# Tuning a minibinder against the phosphohistidine phosphatase SixA

The target is the phosphohistidine phosphatase SixA from Rhodospirillales.

Target sequence: MTLYLVQHGDALGKAQDPERPLSDKGLRDVRTMASFLAESGVRPRRIIHSGKTRAMETAMLLYEGIGDGVVEEIDIGLSPNDPTGPLKDLAESWDADIMVVGHLPFMGRMVAHLLGAESGPAPVAFEPGSVACLQMVEDGNWRIQWMIRPSLLQTLRNGT

Starting minibinder: MSRKYMYFLQMKGFIELIERRGDGLPETYKRQMRYFWSQMSEEEKRLAREFAEMRKRENGSRFAELYDFVLSLR

Folding the sequences together gives this model.
């Protein structure tokens, strides 16, 4: 079981657009990430999201690159301050790889929860559009496989 | 609750994303819209048709393939 935790791409502020869609930077960052993940063979069976416009748009752009499974909102509570337990229970009961698009601080707290930490500091430095990959190695035991920020991918595109 | 229109709102947001990107209508996006449609209530389907008709009037022929695809759904 592999779980991909995604912070939505960069989004407009409420004053610019109350729906807070992805910014031009967010669109570019998420498209670049989607291409990288597709080329790397990342193929989640489901891409689930919080229902916020910015999370849904991020999920759909990732889906465009990956091309398999479905994208949907499910009623599990993925808002920034929601409890992480319901998602952990879902991930441990599911028999397929899942990608989850949501928000900070939820994503940082979720990684900490999977690693067996209590309410400690976030163990990874998410930025908008980042993806963390965790694998369950035994029931309830998770390991980080990798975490990639869009800023790292921009370095690769711009130089050698 | 907001869940009453959940699949209509997902379809609407997806249509708006396609319009903003301007990159056409790949088969993967058609497959996703068929999935949303399959989950919709009859009221949500009606709202989706009304939305596609409105956007077709607003945007003319620019995204005609997109709106006609949505209006073709059963």
């Amino acid at each position: 079981m592999t779980l991909y935790l995604v912070q939505h791409g960069d989004a407009l502020g409420k004053a610019q657009d109350p729906e807070r869609p992805l910014s031009d930077k967010g669109l570019r960052d998420v498209r670049t990430m989607a291409s990288f993940l597709a080329e790397s063979g990342v193929r989640p069976r489901r891409i689930i999201h919080s229902g916020k416009t910015r999370a849904m748009e991020t999920a759909m752009l990732l889906y465009e690159g990956i091309g398999d499974g479905v994208v949907e909102e499910i009623d599990i509570g993925l808002s920034p301050n929601d409890p992480t337990g319901p998602l952990k229970d879902l991930a441990e009961s599911w028999d397929a790889d899942i990608m989850v698009v949501g928000h900070l601080p939820f994503m940082g707290r979720m990684v900490a929860h999977l690693l067996g930490a209590e309410s400690g500091p976030a163990p990874v430095a998410f930025e908008p559009g980042s993806v963390a990959c965790l694998q369950m190695v035994e029931d309830g035991n998770w390991r980080i496989q990798w975490m990639i920020r869009p800023s790292l991918l921009q370095t690769l595109r711009n130089g050698t | 609750m907001s869940r009453k229109y959940m699949y209509f709102l997902q379809m609407k947001g997806f249509i708006e994303l396609i319009e903003r990107r301007g990159d056409g209508l790949p088969e993967t996006y058609k497959r996703q819209m068929r999935y949303f449609w399959s989950q919709m209530s009859e009221e949500e389907k009606r709202l989706a048709r009304e939305f596609a008709e409105m956007r077709k009037r607003e945007n003319g022929s620019r995204f005609a393939e997109l709106y006609d695809f949505v209006l073709s759904l059963r």

All structures and binding effects described here are computed predictions, not laboratory measurements.

## T28M+Q32M

Putting methionine at two positions in the binder's second helix, T28M+Q32M, makes a far poorer predicted binder than the starting sequence. T28 only grazes target Y63, but Q32 rests against Y63 and V71 and hydrogen bonds to the V71 backbone, on a strand of SixA. The variant cannot be placed reliably on the target. Methionine lacks the amide that makes this bond, a plausible cause, though the two substitutions cannot be judged separately. Neither is kept.

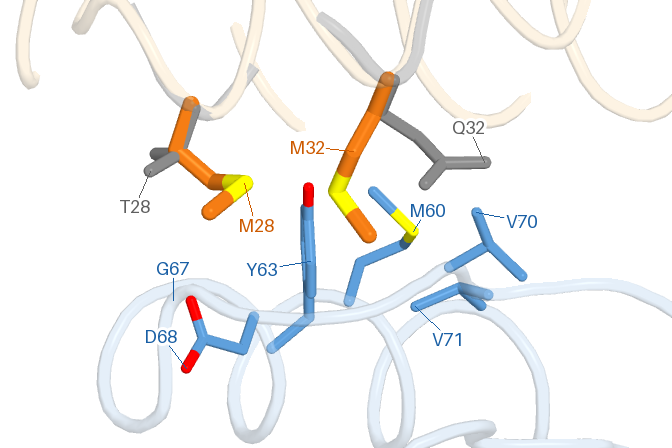
T28M+Q32M laid onto the earlier pose near target Y63, V70 and V71, with old side chains in gray, new ones in orange and target residues in blue. In every panel, a dashed line is a polar contact in that particular model; the discussion ignores those that don't recur across predictions.

## F36R

With F36R, also in the second helix, predicted binding falls sharply. The binder's phenylalanine only brushes target V71, yet the arginine variant has no dependable binding position. So slight a contact does not explain the result, although a charge may be hard to accommodate where a hydrophobic ring once sat. F36 stays.

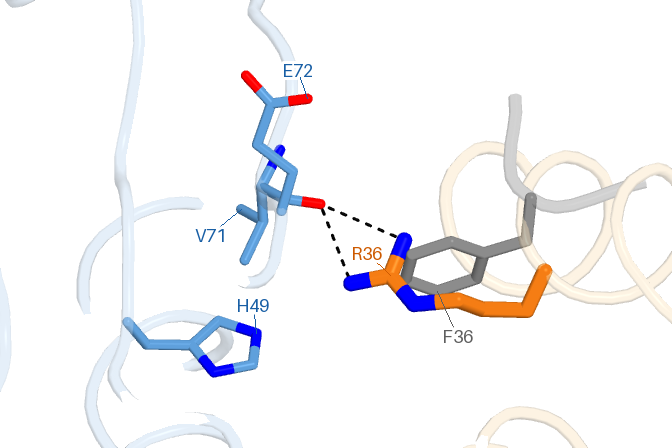
F36R beside target H49, V71 and E72.

## Y29F

Y29F gives a better predicted binder. In the second helix, Y29 lies against target E64 and hydrogen bonds to it. Phenylalanine gives up the bond but keeps the packing, and binder Q32 gains a contact with target V70. The ring seems to be the useful part, perhaps because a hydrogen bond to a glutamate does little more than replace one with water. This design becomes the parent sequence.

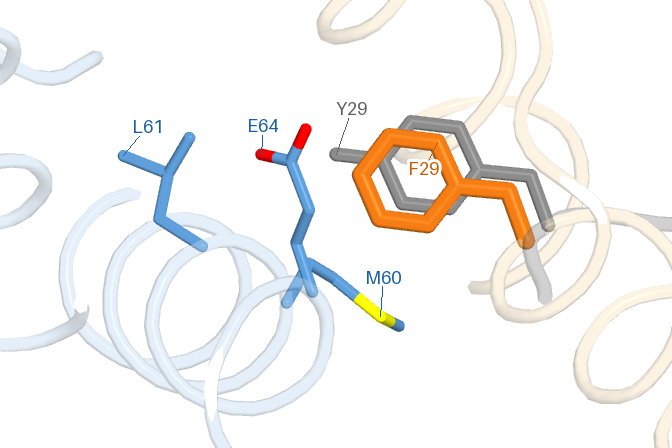
Y29F with target M60, L61 and E64.

## F14Y

Adding a hydroxyl in the first helix, through F14Y, yields a poorer predicted binder than the parent sequence. Both rings sit against target M60, and the new hydroxyl finds no partner on SixA. Elsewhere, binder Y7 loses its hydrogen bond to target E72, and binder Q32 comes away from Y63. A larger, more polar side chain may fit less well beside the methionine and nudge its neighbors. The substitution is dropped.

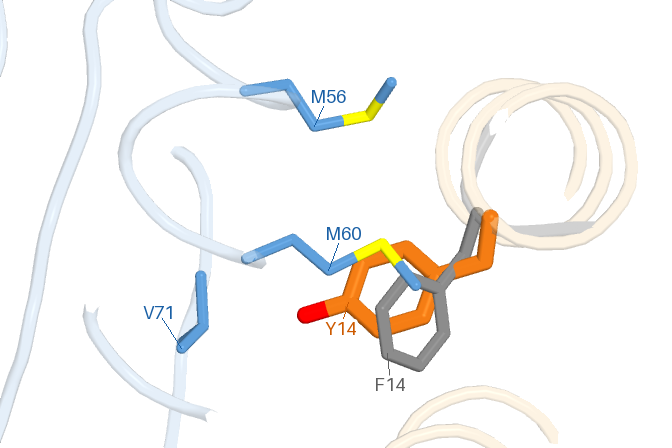
F14Y among target M56, M60 and V71.

## R20V

The R20V design is a much poorer predicted binder. From the first helix, R20 hydrogen bonds to the backbone of target L22, lies along L27 and forms a salt bridge with E57. With valine there, no convincing complex emerges. Arginine combines a long nonpolar stem with a positive, hydrogen-donating tip, and a short hydrophobic side chain probably cannot stand in for it. R20 is retained.

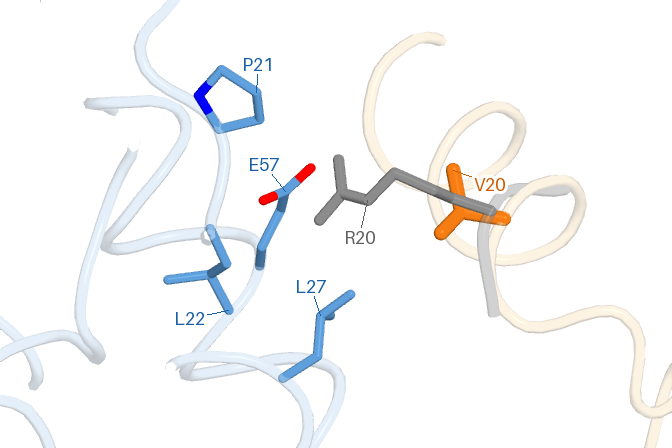
R20V near target P21, L22, L27 and E57.

## L17M

Swapping one hydrophobic residue for another with L17M weakens predicted binding. L17, in the first helix, nestles against target E57, M60 and L61. Methionine keeps E57 and M60 but trades L61 for M56. Binder Y35 gains a hydrogen bond to target R46, while binder R20 lets go of L22 and L27, and binder F36 loses touch with M60. Leucine's branched shape may seat this helix better than a flexible, unbranched chain does, and the parent sequence keeps it.

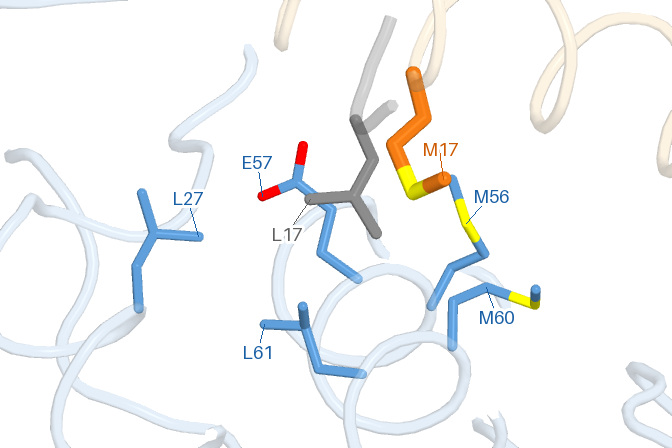
L17M with target L27, M56, E57, M60 and L61.

## Q32Y

Q32Y is a far poorer predicted binder than the parent sequence. The binder's glutamine fits against target Y63, V70 and V71 while hydrogen bonding to the V71 backbone, whereas the tyrosine variant has no trustworthy docked arrangement. This time position 32 changes alone. Read alongside the earlier methionine design, the result suggests that the site needs a slender side chain with an amide placed to meet the strand. Q32 stays.

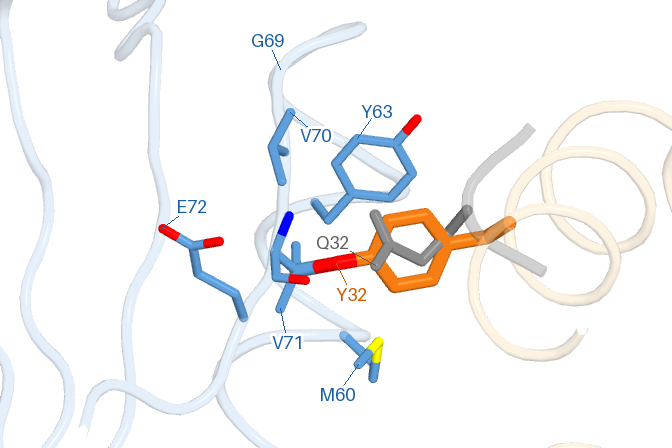
Q32Y near target M60, Y63, V70, V71 and E72.

## M6K

Near the start of the first helix, M6K produces a better predicted binder. Methionine simply leans on target E73. Lysine hydrogen bonds to the E73 backbone and forms a salt bridge with D75. In the binder's N-terminal loop, S2 picks up a hydrogen bond to D75, while R3 stops packing against it. With E72, E73 and D75 close together, this part of SixA is strongly acidic, which likely explains the preference for a positive charge. M6K joins Y29F in the parent sequence.

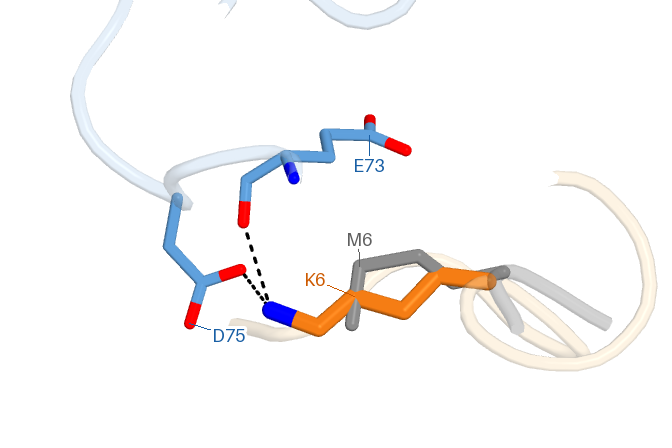
M6K beside target E73 and D75.

## R31T

R31T leaves predicted binding essentially unchanged. The binder's R31, in the second helix, hydrogen bonds to target Y63 and to the backbone of G67. Threonine makes only glancing contact with Y63, and binder R21 gains a contact with target L61. The arginine's bonds apparently contribute little overall, or the new packing offsets their loss. The substitution is not carried forward.

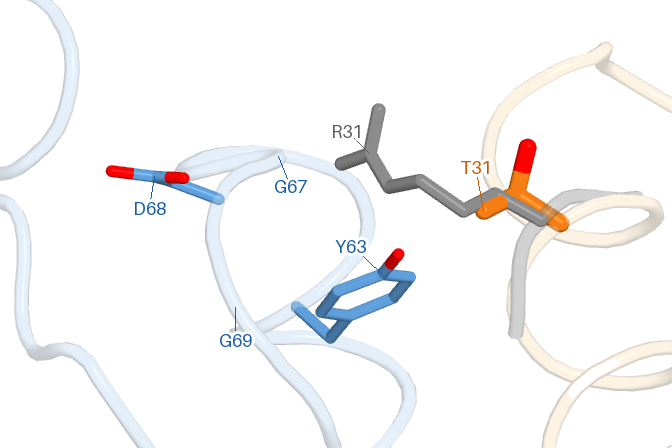
R31T on the binder, near target Y63, G67, D68 and G69.

## R20E+F29A

Together, R20E+F29A make a much poorer predicted binder. In the parent sequence, R20 forms salt bridges with target D24 and E57 alongside its L22 and L27 contacts, and F29 rests on target E64. The variant's position on SixA is too uncertain to read contacts from. Glutamate would face acidic residues, and alanine removes a packing ring, so either could be responsible. The R20V result makes the loss of arginine a likely contributor. Both substitutions are discarded.

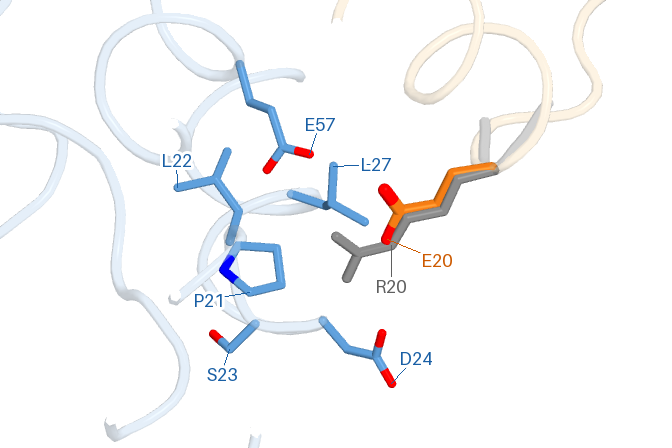
R20E, with the variant laid onto the earlier pose, near target L22, D24, L27 and E57.

## Q10M+Q32M

Predicted binding drops steeply with Q10M+Q32M. Q10, in the first helix, hydrogen bonds to target H49 and the E73 backbone, and fits among H49, M56, E72 and E73. Q32 holds the backbone of nearby V71. Once both are methionine, the binder has no well-defined place on the target. Losing the amides that grip this strand is a reasonable explanation, but Q32M also appeared in an earlier poor design, so the effect of Q10M itself is unknown. Both glutamines stay.

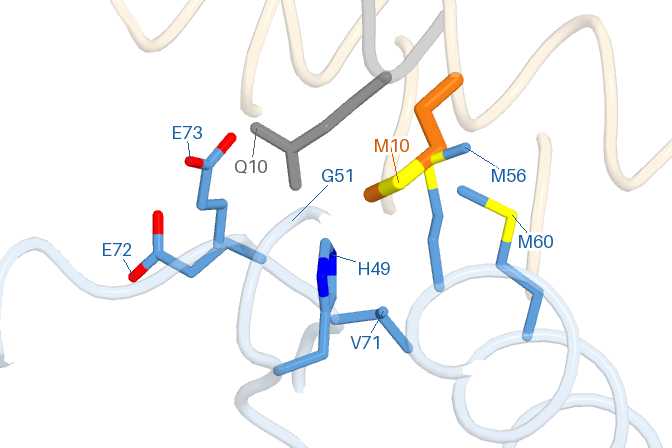
Q10M, with the variant laid onto the earlier pose, near target H49, M56, E72 and E73.

## F14L+R21L

Two leucines in the first helix, F14L+R21L, give a far better predicted binder. L14 keeps the contact with target M60 that phenylalanine made. Binder R21 had a salt bridge with target E64, but also sat close to the like charge of target R31. L21 gives up the bridge, removes that repulsion and settles against target R31 and L61. Binder F29 now reaches M60 as well.

Relief of the charge conflict and a snugger hydrophobic fit may both help, though neither substitution is tested alone. Both enter the parent sequence.

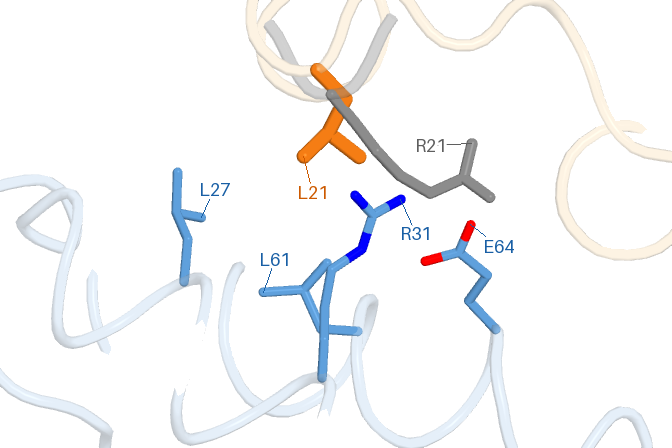
R21L among target L27, R31, L61 and E64.

## D23E

D23E is neither a better nor a poorer predicted binder. In the loop after the binder's first helix, aspartate and glutamate each form a salt bridge with target R31. The longer glutamate also approaches the negative charge of target E64, while the binder's own R31 gains packing against target Y63 and D68. These changes may roughly cancel, and D23 remains in the parent sequence.

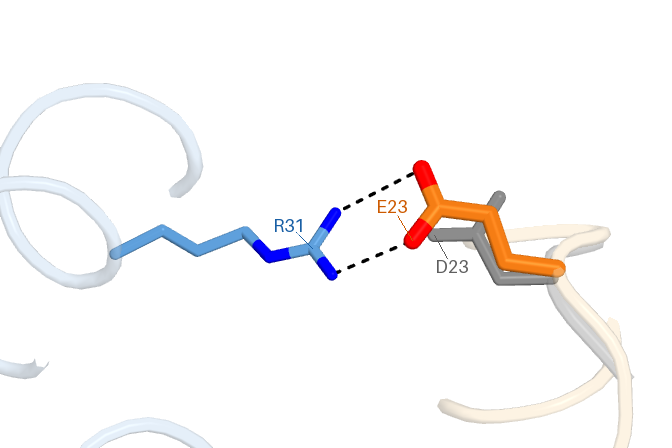
D23E on the binder beside target R31.

## F29Y

Restoring the original tyrosine with F29Y makes no appreciable difference to predicted binding. F29 lies against target M60 and E64. Tyrosine keeps those contacts, adds Y63 and hydrogen bonds to the M60 backbone, and binder Q32 also reaches M60.

Phenylalanine was preferred earlier, when the hydroxyl bonded to E64 instead. Its value therefore seems to depend on the surrounding residues, which have since changed. The parent sequence keeps F29.

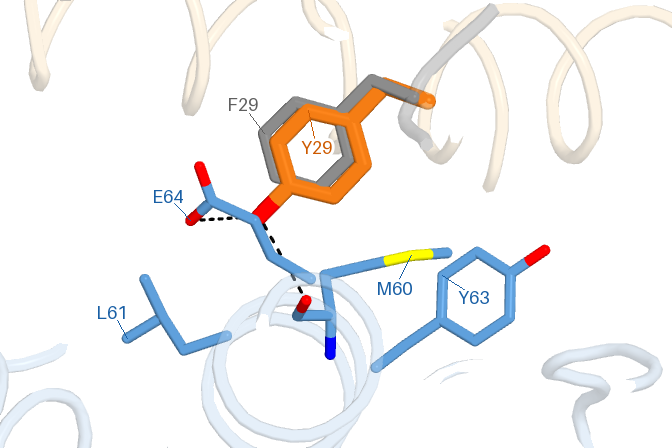
F29Y with target M60, L61, Y63 and E64.

## Y7H

The first-helix substitution Y7H results in a far poorer predicted binder. Y7 rests on target E72 and hydrogen bonds to it, while histidine makes no lasting contact with SixA. The loss spreads: binder S2 releases D75, and binder K6 loses both its bond to the E73 backbone and its salt bridge with D75. New contacts from binder Q10, T28 and Q32 do not compensate. Tyrosine's longer reach probably helps hold this end of the helix against the acidic patch, and it stays.

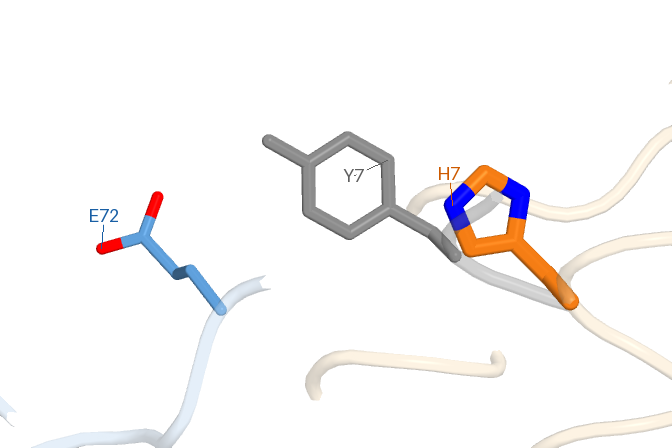
Y7H next to target E72.

## K6D

Reversing a charge with K6D gives a much poorer predicted binder. In the parent sequence, K6 forms salt bridges with target E72 and D75, lies against E73 and bonds to its backbone. Aspartate loses all of this and brings a negative charge close to E73. Binder S2 and Y7 also lose their hold on D75 and E72, despite added packing from binder T28 and Q32. Lysine over methionine, and aspartate far behind lysine, is the pattern expected beside an acidic surface. K6 is kept.

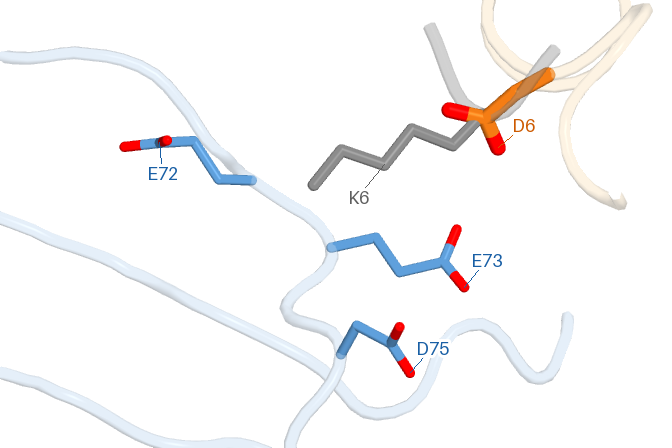
K6D near target E72, E73 and D75.

## The resulting sequence

The best design overall carries M6K+F14L+R21L+Y29F. It is a far better predicted binder than the starting sequence, and its interface is modelled with confidence.

Final minibinder: MSRKYKYFLQMKGLIELIERLGDGLPETFKRQMRYFWSQMSEEEKRLAREFAEMRKRENGSRFAELYDFVLSLR

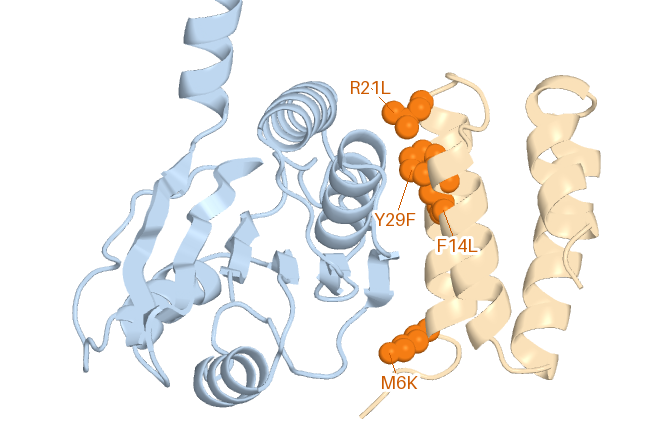
The final complex, with SixA in pale blue, the binder in pale orange and side chains that differ from the start as orange spheres.

## What SixA wants from a binder

Along the target stretch from V70 to D75, the predictions favor positive charge and well-placed hydrogen bonds: lysine at binder position 6, tyrosine at 7 and glutamine at 32. Binder Q10 also bonds to this stretch, although its contribution is never isolated. Avoid an acid at 6, histidine at 7 and a bulky ring at 32.

Around target M60 and L61, the predictions favor nonpolar packing, with leucine at binder position 17, leucines at 14 and 21 as a pair, an aromatic ring at 29 and phenylalanine at 36. Tyrosine at 14, methionine at 17 and arginine at 36 all fare worse.

Toward target L22, D24 and E57, the predictions favor keeping the long, positive side chain of binder R20. There is more freedom at binder positions 23 and 31, where glutamate and threonine, respectively, leave predicted binding about the same.